# A minibinder for MobI(A/C): strand pairing on a charged surface

This site on MobI(A/C), a conjugative transfer protein from Alkalimarinus alittae, presents a mixed chemical problem. An exposed strand edge offers backbone hydrogen bonds, while around it hydrophobic side chains lie among arginines, lysines and scattered acids. A binder has to cover the greasy parts without stranding the charges.

Target sequence, possibly a single domain: MKTNIDNILNVLAEESRQLEIVADSIADEFWGANKEHRSETNKWDRGSIGVRVRRLNRWLHVCWFKNKFYKREGVIKVFSEDLPRNKEVMRYRIGTLPSPTGWEKKAFTEAERQFESIRKAQVKLKEIDALMMSYLKDVKDFAGEKEMARVAKSIKEKNAAWAKTEIVPIRDTVKE

Starting 68-residue binder: MDDDEVDRVEFDFDDGDKMSIHKEGGRFIVEIDDPDDDEPRRIVVELPDPDAKLTFNLAIDLLNKYFR

Backbone model:
Amino acid sequence: MKTNIDNILNVLAEESRQLEIVADSIADEFWGANKEHRSETNKWDRGSIGVRVRRLNRWLHVCWFKNKFYKREGVIKVFSEDLPRNKEVMRYRIGTLPSPTGWEKKAFTEAERQFESIRKAQVKLKEIDALMMSYLKDVKDFAGEKEMARVAKSIKEKNAAWAKTEIVPIRDTVKE
Amino acid sequence: MDDDEVDRVEFDFDDGDKMSIHKEGGRFIVEIDDPDDDEPRRIVVELPDPDAKLTFNLAIDLLNKYFR
């Protein structure tokens, strides 16, 4: 029997991809503001804060960082240091920003309000994914070792496409 | 804005990701090195102006476009 769990995991992946698209759009707005202010006469008003949307181990990470710039013999080196965030809260504090300009404070606040919602939504997707994996463990005695091996292979192949994940069909269908 | 021409711009991130940009023969070469990949990516960028200078502002624009 075709597994409904495979379909559920695919829908979760698509939802996660939609979160990434939205996060990228928000980050692009911040970088647009950055671009507009790079021509400020006072170099201290140009700003040094950046934001990056990344997918690490299947999950979306939205991180703020501080740039340090060095120039030597026609080469510019930029070191981007991540700013700290308590993992138990879904929002960076504005006080974490080192010496932000007025435009950085404003752009950060608007972006971070939206990123908070995205991080909260991703937590829910993580919880659903964990429940699906727990469900697979609970039904393995019904599906037998061959079916569990088939599902594990399918999940490994999908994880290579995403960098992770998996599931098993429900037993309503078979009597031995 | 100090948008002087440079030979190269290099970005190092805390997670080990790196990006660099330099100019070769009227084209910009963007190299992206992700520690999770075995080989770095190399992107050749042609701009409408073949005389365009490599500057920090241009590098940020390329970063935003190619390095998410």

All structures and binding effects here come from a prediction model and are plausible estimates, not measurements. Each trial mutates the binder and is compared with the reference, the best design up to that point.

## The helix and the paired strand

Trial 1, Asn57Gly, is predicted to be harmless. In the binder's helix, Asn57 rests against target Arg38, whereas glycine hydrogen-bonds to that arginine through its backbone. Binder Asn64 also gains a hydrogen bond to target Asp28. The exchange appears even, and the reference keeps Asn57.

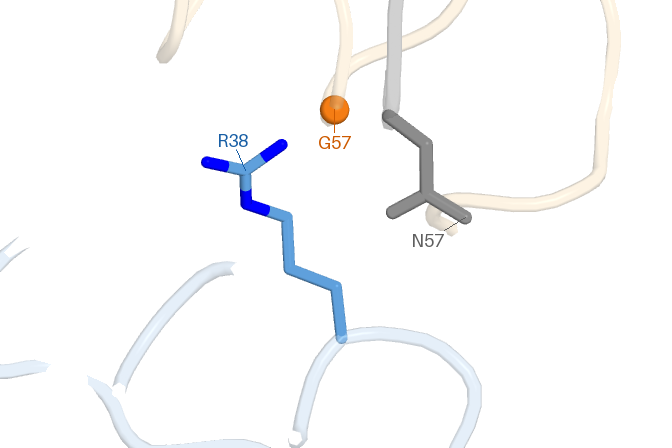
Asn57Gly beside target Arg38, with the old side chain gray, the new one orange and target residues blue. Dashes in these pictures mark polar contacts in a single prediction; some don't hold up in repeat predictions, and the text doesn't count them.

In trial 2, Phe11Pro is predicted to destabilize the complex severely. Phe11, in the binder's first strand, lies against target Val78; with proline, no reliable bound arrangement emerges. Proline removes the aromatic ring and constrains the backbone, probably distorting the strand that pairs with the target. Phe11 stays.

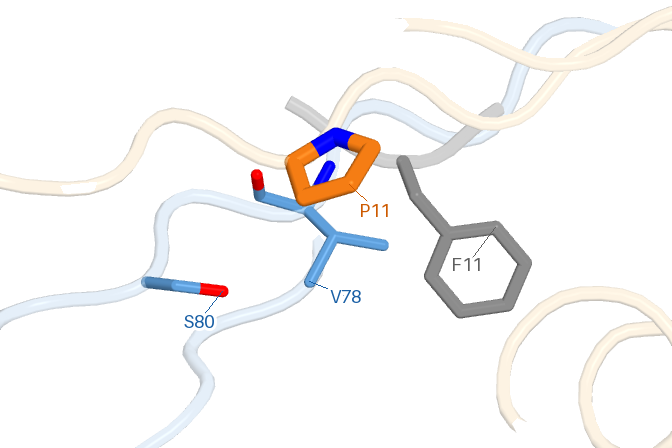
Phe11Pro with target Val78 and Ser80.

Asp12Asn, trial 3, is predicted to bind better and becomes the reference. Both residues pair backbones with target Val78 and Ser80 and touch target Phe79. Asparagine adds a hydrogen bond to the Val78 backbone, plausibly because its amide can donate where a carboxylate cannot. The backbone of binder Met1 also picks up a hydrogen bond to target Arg46.

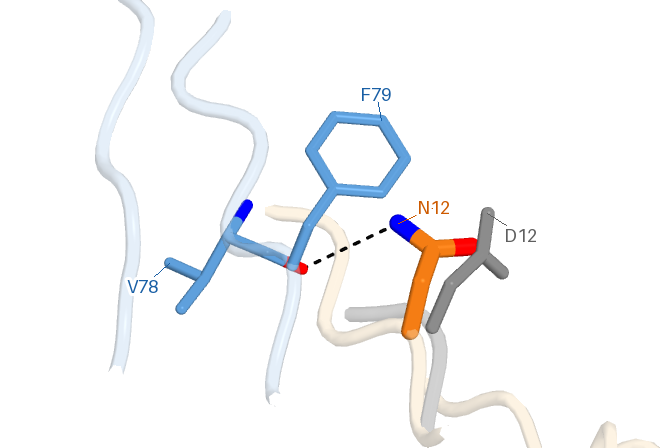
Asp12Asn with target Val78 and Phe79.

Trial 4, Glu10Tyr + Arg68Lys, is predicted to be very harmful and is dropped. Tyr10 preserves the strand pairing and the contact with target Lys77, and reaches target Val75, which binder Arg8 stops touching. At the C-terminus, lysine keeps Arg68's salt bridge to target Asp24 but loses the one to Asp28. Either mutation could be responsible.

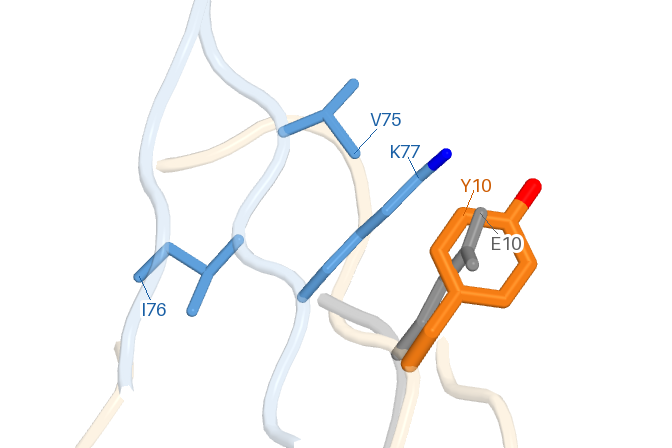
Glu10Tyr with target Val75, Ile76 and Lys77.

## The ends of the strand

With Asp14Ser, trial 5 is predicted to bind worse. Asp14, in the loop after the strand, touches target Glu81 and hydrogen-bonds to the backbone of target Asp82. Serine keeps only the backbone pairing with target Ser80. Those lost contacts seem to outweigh any relief of repulsion from Asp82, and Asp14 is retained.

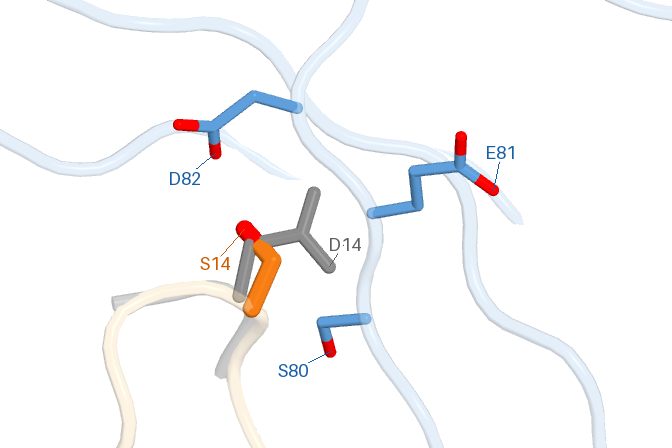
Asp14Ser with target Ser80, Glu81 and Asp82.

Trial 6 combines Val9Pro + Phe56Leu and is predicted to destabilize the complex greatly. In the reference, strand residue Val9 and helix residue Phe56 both meet target Ile76, and Phe56 also meets target Phe69. The mutant finds no dependable binding position and is discarded. Another strand proline is the natural suspect, though this trial cannot separate the mutations.

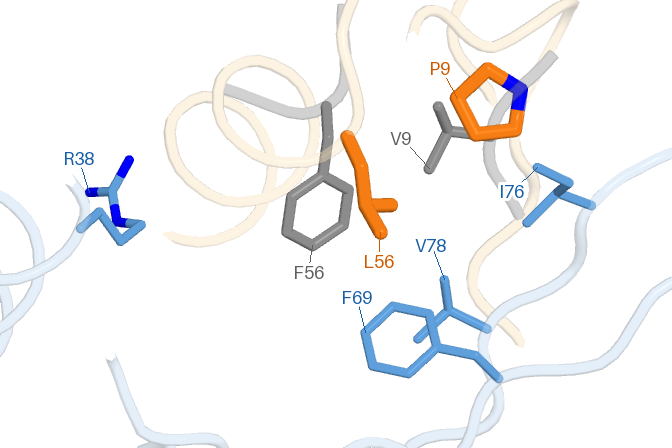
Val9Pro + Phe56Leu with target Arg38, Phe69, Ile76 and Val78.

Asp7His, in trial 7, is predicted to be harmful and is not kept. Just before the strand, either residue touches target Gly74 and pairs with its backbone. Binder Met1 releases target Arg46, while binder Asp4 gains a salt bridge to target Lys71 and binder Val6 reaches Gly74. These contacts give no clear explanation.

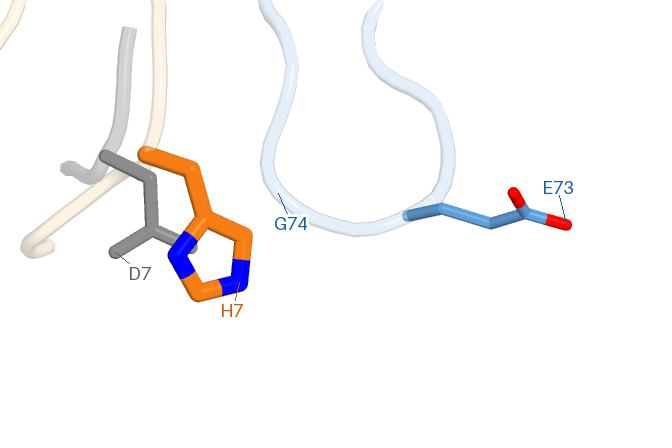
Asp7His with target Glu73 and Gly74.

For trial 8, Asn12Asp + Asp14Ser, the prediction is much worse binding. The extra hydrogen bond to target Val78 and the one to target Asp82 disappear, and the binder shifts, although backbone pairing survives. Each substitution is also the poorer choice alone, so both probably contribute. The reference stands.

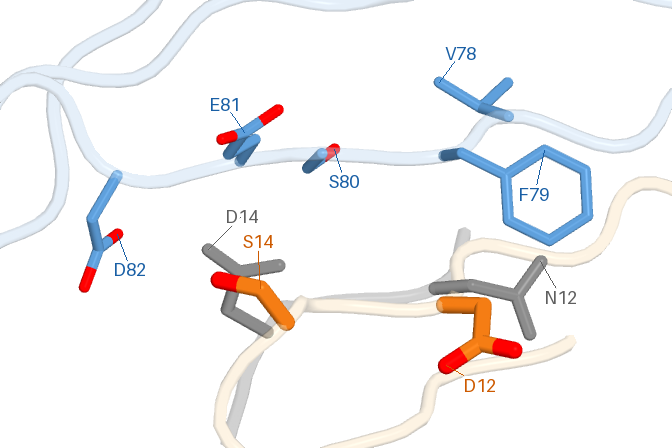
Asn12Asp + Asp14Ser with target Val78, Phe79, Ser80, Glu81 and Asp82.

## The helix end and the N-terminal loop

Trial 9, Asn64Asp, is predicted to destabilize the complex. This helix position stays against target Trp31, but now places a negative charge near target Asp28. Repulsion is the likely cost, and the mutation is set aside.

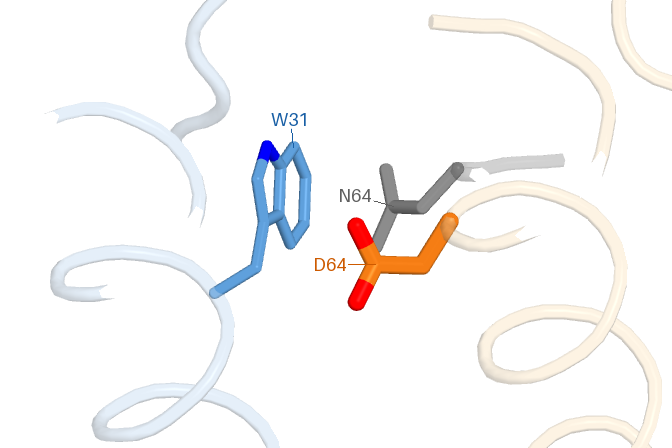
Asn64Asp beside target Trp31.

Met1Phe + Phe67Tyr, trial 10, is predicted to bind worse. Position 1 trades its backbone hydrogen bond to target Arg46 for packing against target Phe69. Near the C-terminus, position 67 trades packing against target Arg52 for a hydrogen bond to it. The cost cannot be assigned to either exchange, and neither is carried forward.

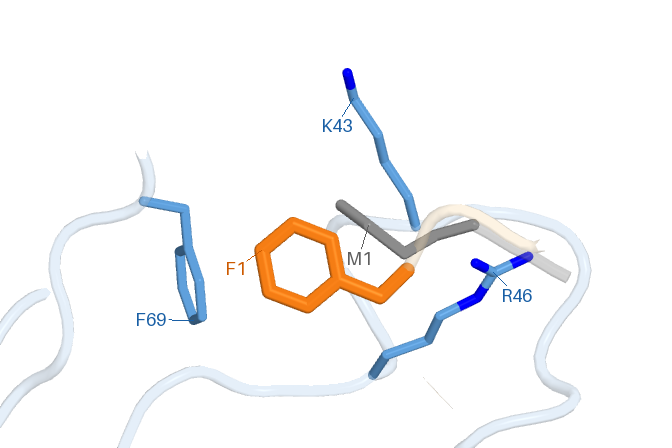
Met1Phe with target Lys43, Arg46 and Phe69.

## The lysine across the strand and the arginine by the N-terminus

In trial 11, Glu10Val is predicted to be harmful. Valine maintains backbone pairing with target Ile76 and Val78 but no longer reaches target Lys77. Although valine generally suits strands, a long acidic side chain seems a better neighbor for that lysine. Glu10 remains.

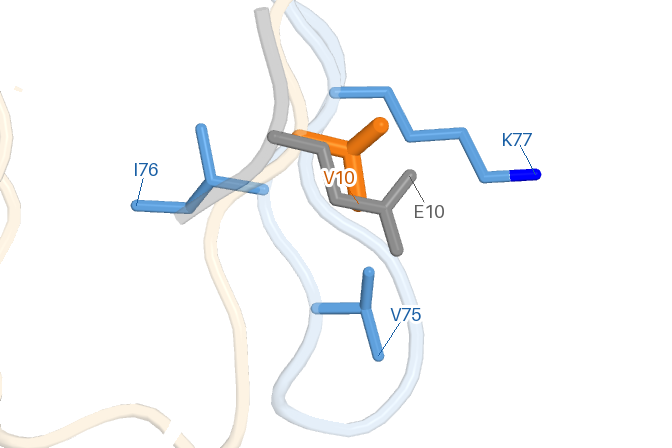
Glu10Val with target Val75, Ile76 and Lys77.

Worse binding is also predicted for trial 12, Asp2Gln. The N-terminal loop's salt bridge to target Arg46 becomes a neutral hydrogen bond with some packing. The binder shifts and its Met1 lets go of Arg46, suggesting that glutamine does not make up for the lost charge pairing. The reference is unchanged.

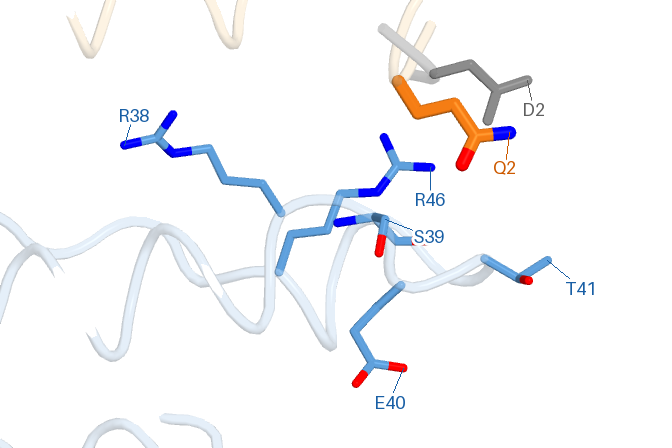
Asp2Gln with target Arg38, Ser39, Glu40, Thr41 and Arg46.

Trial 13, Glu10Phe, is predicted to destabilize the complex sharply and is rejected. Like tyrosine, phenylalanine keeps the pairing and touches target Val75 and Lys77, while binder Arg8 loses Val75. Every replacement tried here removes the acid beside Lys77, which may be their shared cost; rings may additionally crowd Arg8.

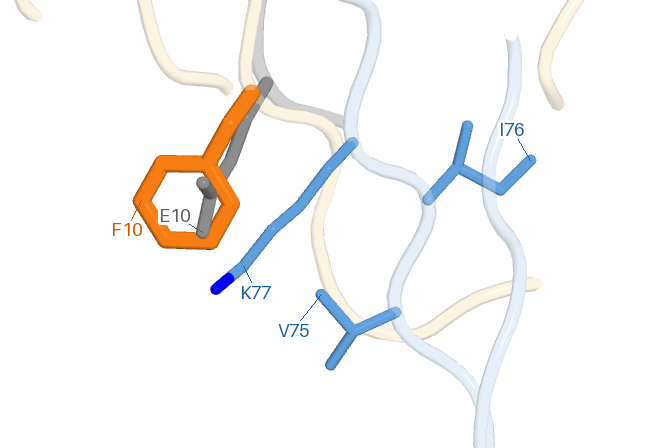
Glu10Phe with target Val75, Ile76 and Lys77.

## The helix face and its surroundings

Phe56Leu alone, trial 14, is predicted to be helpful and gives a new reference. Leucine touches target Phe69 and Ile76, as phenylalanine does. Elsewhere, binder Asp4 forms a salt bridge with target Lys71, binder Val6 meets target Gly74, and binder Asn57 hydrogen-bonds to target Arg38. The smaller side chain may let its neighbors settle. This result also points to Val9Pro as the problem in trial 6.

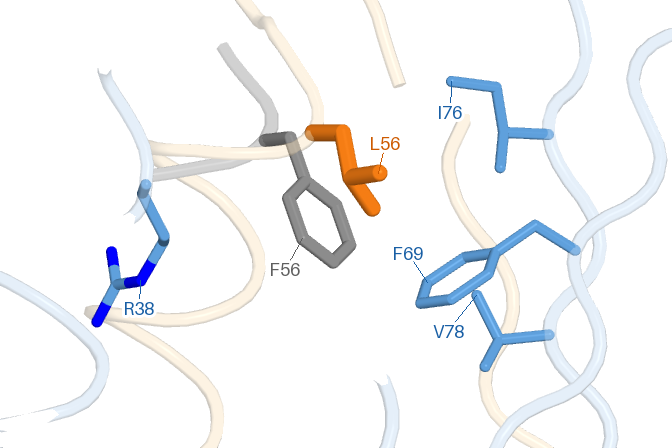
Phe56Leu with target Arg38, Phe69, Ile76 and Val78.

Trial 15, Asp2Tyr + Asn64Val, is predicted to stabilize the complex, and both mutations enter the reference. Asp2, by now bridging to target Lys71, gives way to a tyrosine lying against target Arg38 and Arg46, while binder Met1 loses its bond to Arg46. Val64 keeps the contact with target Trp31. Aromatic rings pair well with arginine, and valine suits a tryptophan face, but neither mutation can be credited separately.

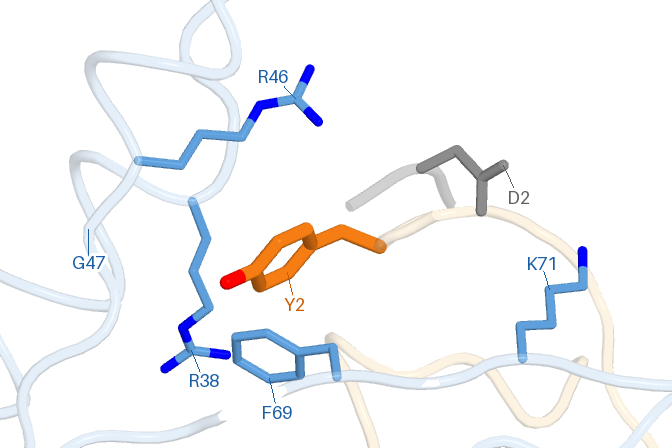
Asp2Tyr with target Arg38, Arg46, Gly47, Phe69 and Lys71.

Asp61Arg, trial 16, is predicted to bind far worse and is discarded. From the helix, Asp61 forms salt bridges with target Lys35 and Arg38. Arginine removes them and puts positive charge beside Lys35, probably turning attraction into repulsion. Binder Asp15 also loses its bridge to target Arg52.

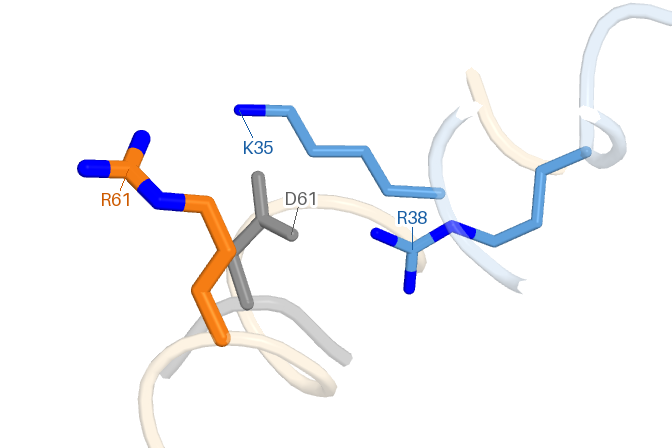
Asp61Arg with target Lys35 and Arg38.

## What the target favors

The best design, from trial 15, carries Asp2Tyr + Asp12Asn + Phe56Leu + Asn64Val. It is predicted to bind far better than the start, with a confidently modelled interface.

Final sequence: MYDDEVDRVEFNFDDGDKMSIHKEGGRFIVEIDDPDDDEPRRIVVELPDPDAKLTLNLAIDLLVKYFR

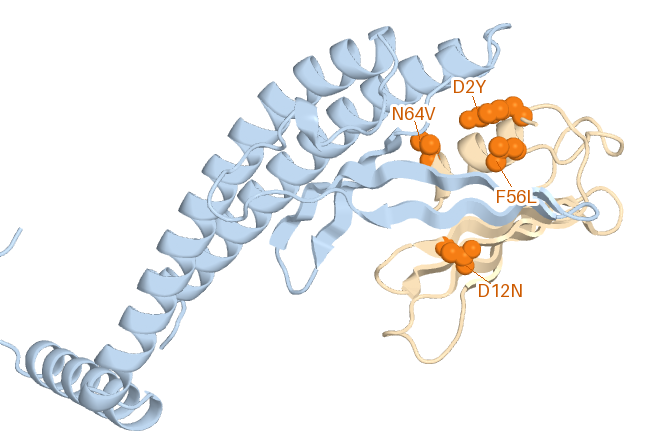
The final complex, with the target pale blue, the binder pale orange and side chains that differ from the start as orange spheres.

The predictions favor an unbroken binder strand pairing with target Gly74, Ile76, Val78 and Ser80. Along it, they prefer glutamate at position 10 beside target Lys77, a hydrogen-bond-donating asparagine at 12, and aspartate at 14. Binder Val9, Phe11 and Phe13 supply nonpolar packing.

On the helix, they favor leucine over phenylalanine at 56, against target Phe69 and Ile76, and an acid at 61 facing target Lys35 and Arg38. Position 57 tolerates glycine. Tyrosine at 2 and valine at 64 are supported as a pair. Binder Asp15 and Asp17 complement target Arg52 and Arg54, and binder Arg68 complements target Asp24 and Asp28, though none is tested alone.

The predictions argue against proline in the paired strand, valine or aromatic rings at 10, negative charge at 64 and positive charge at 61.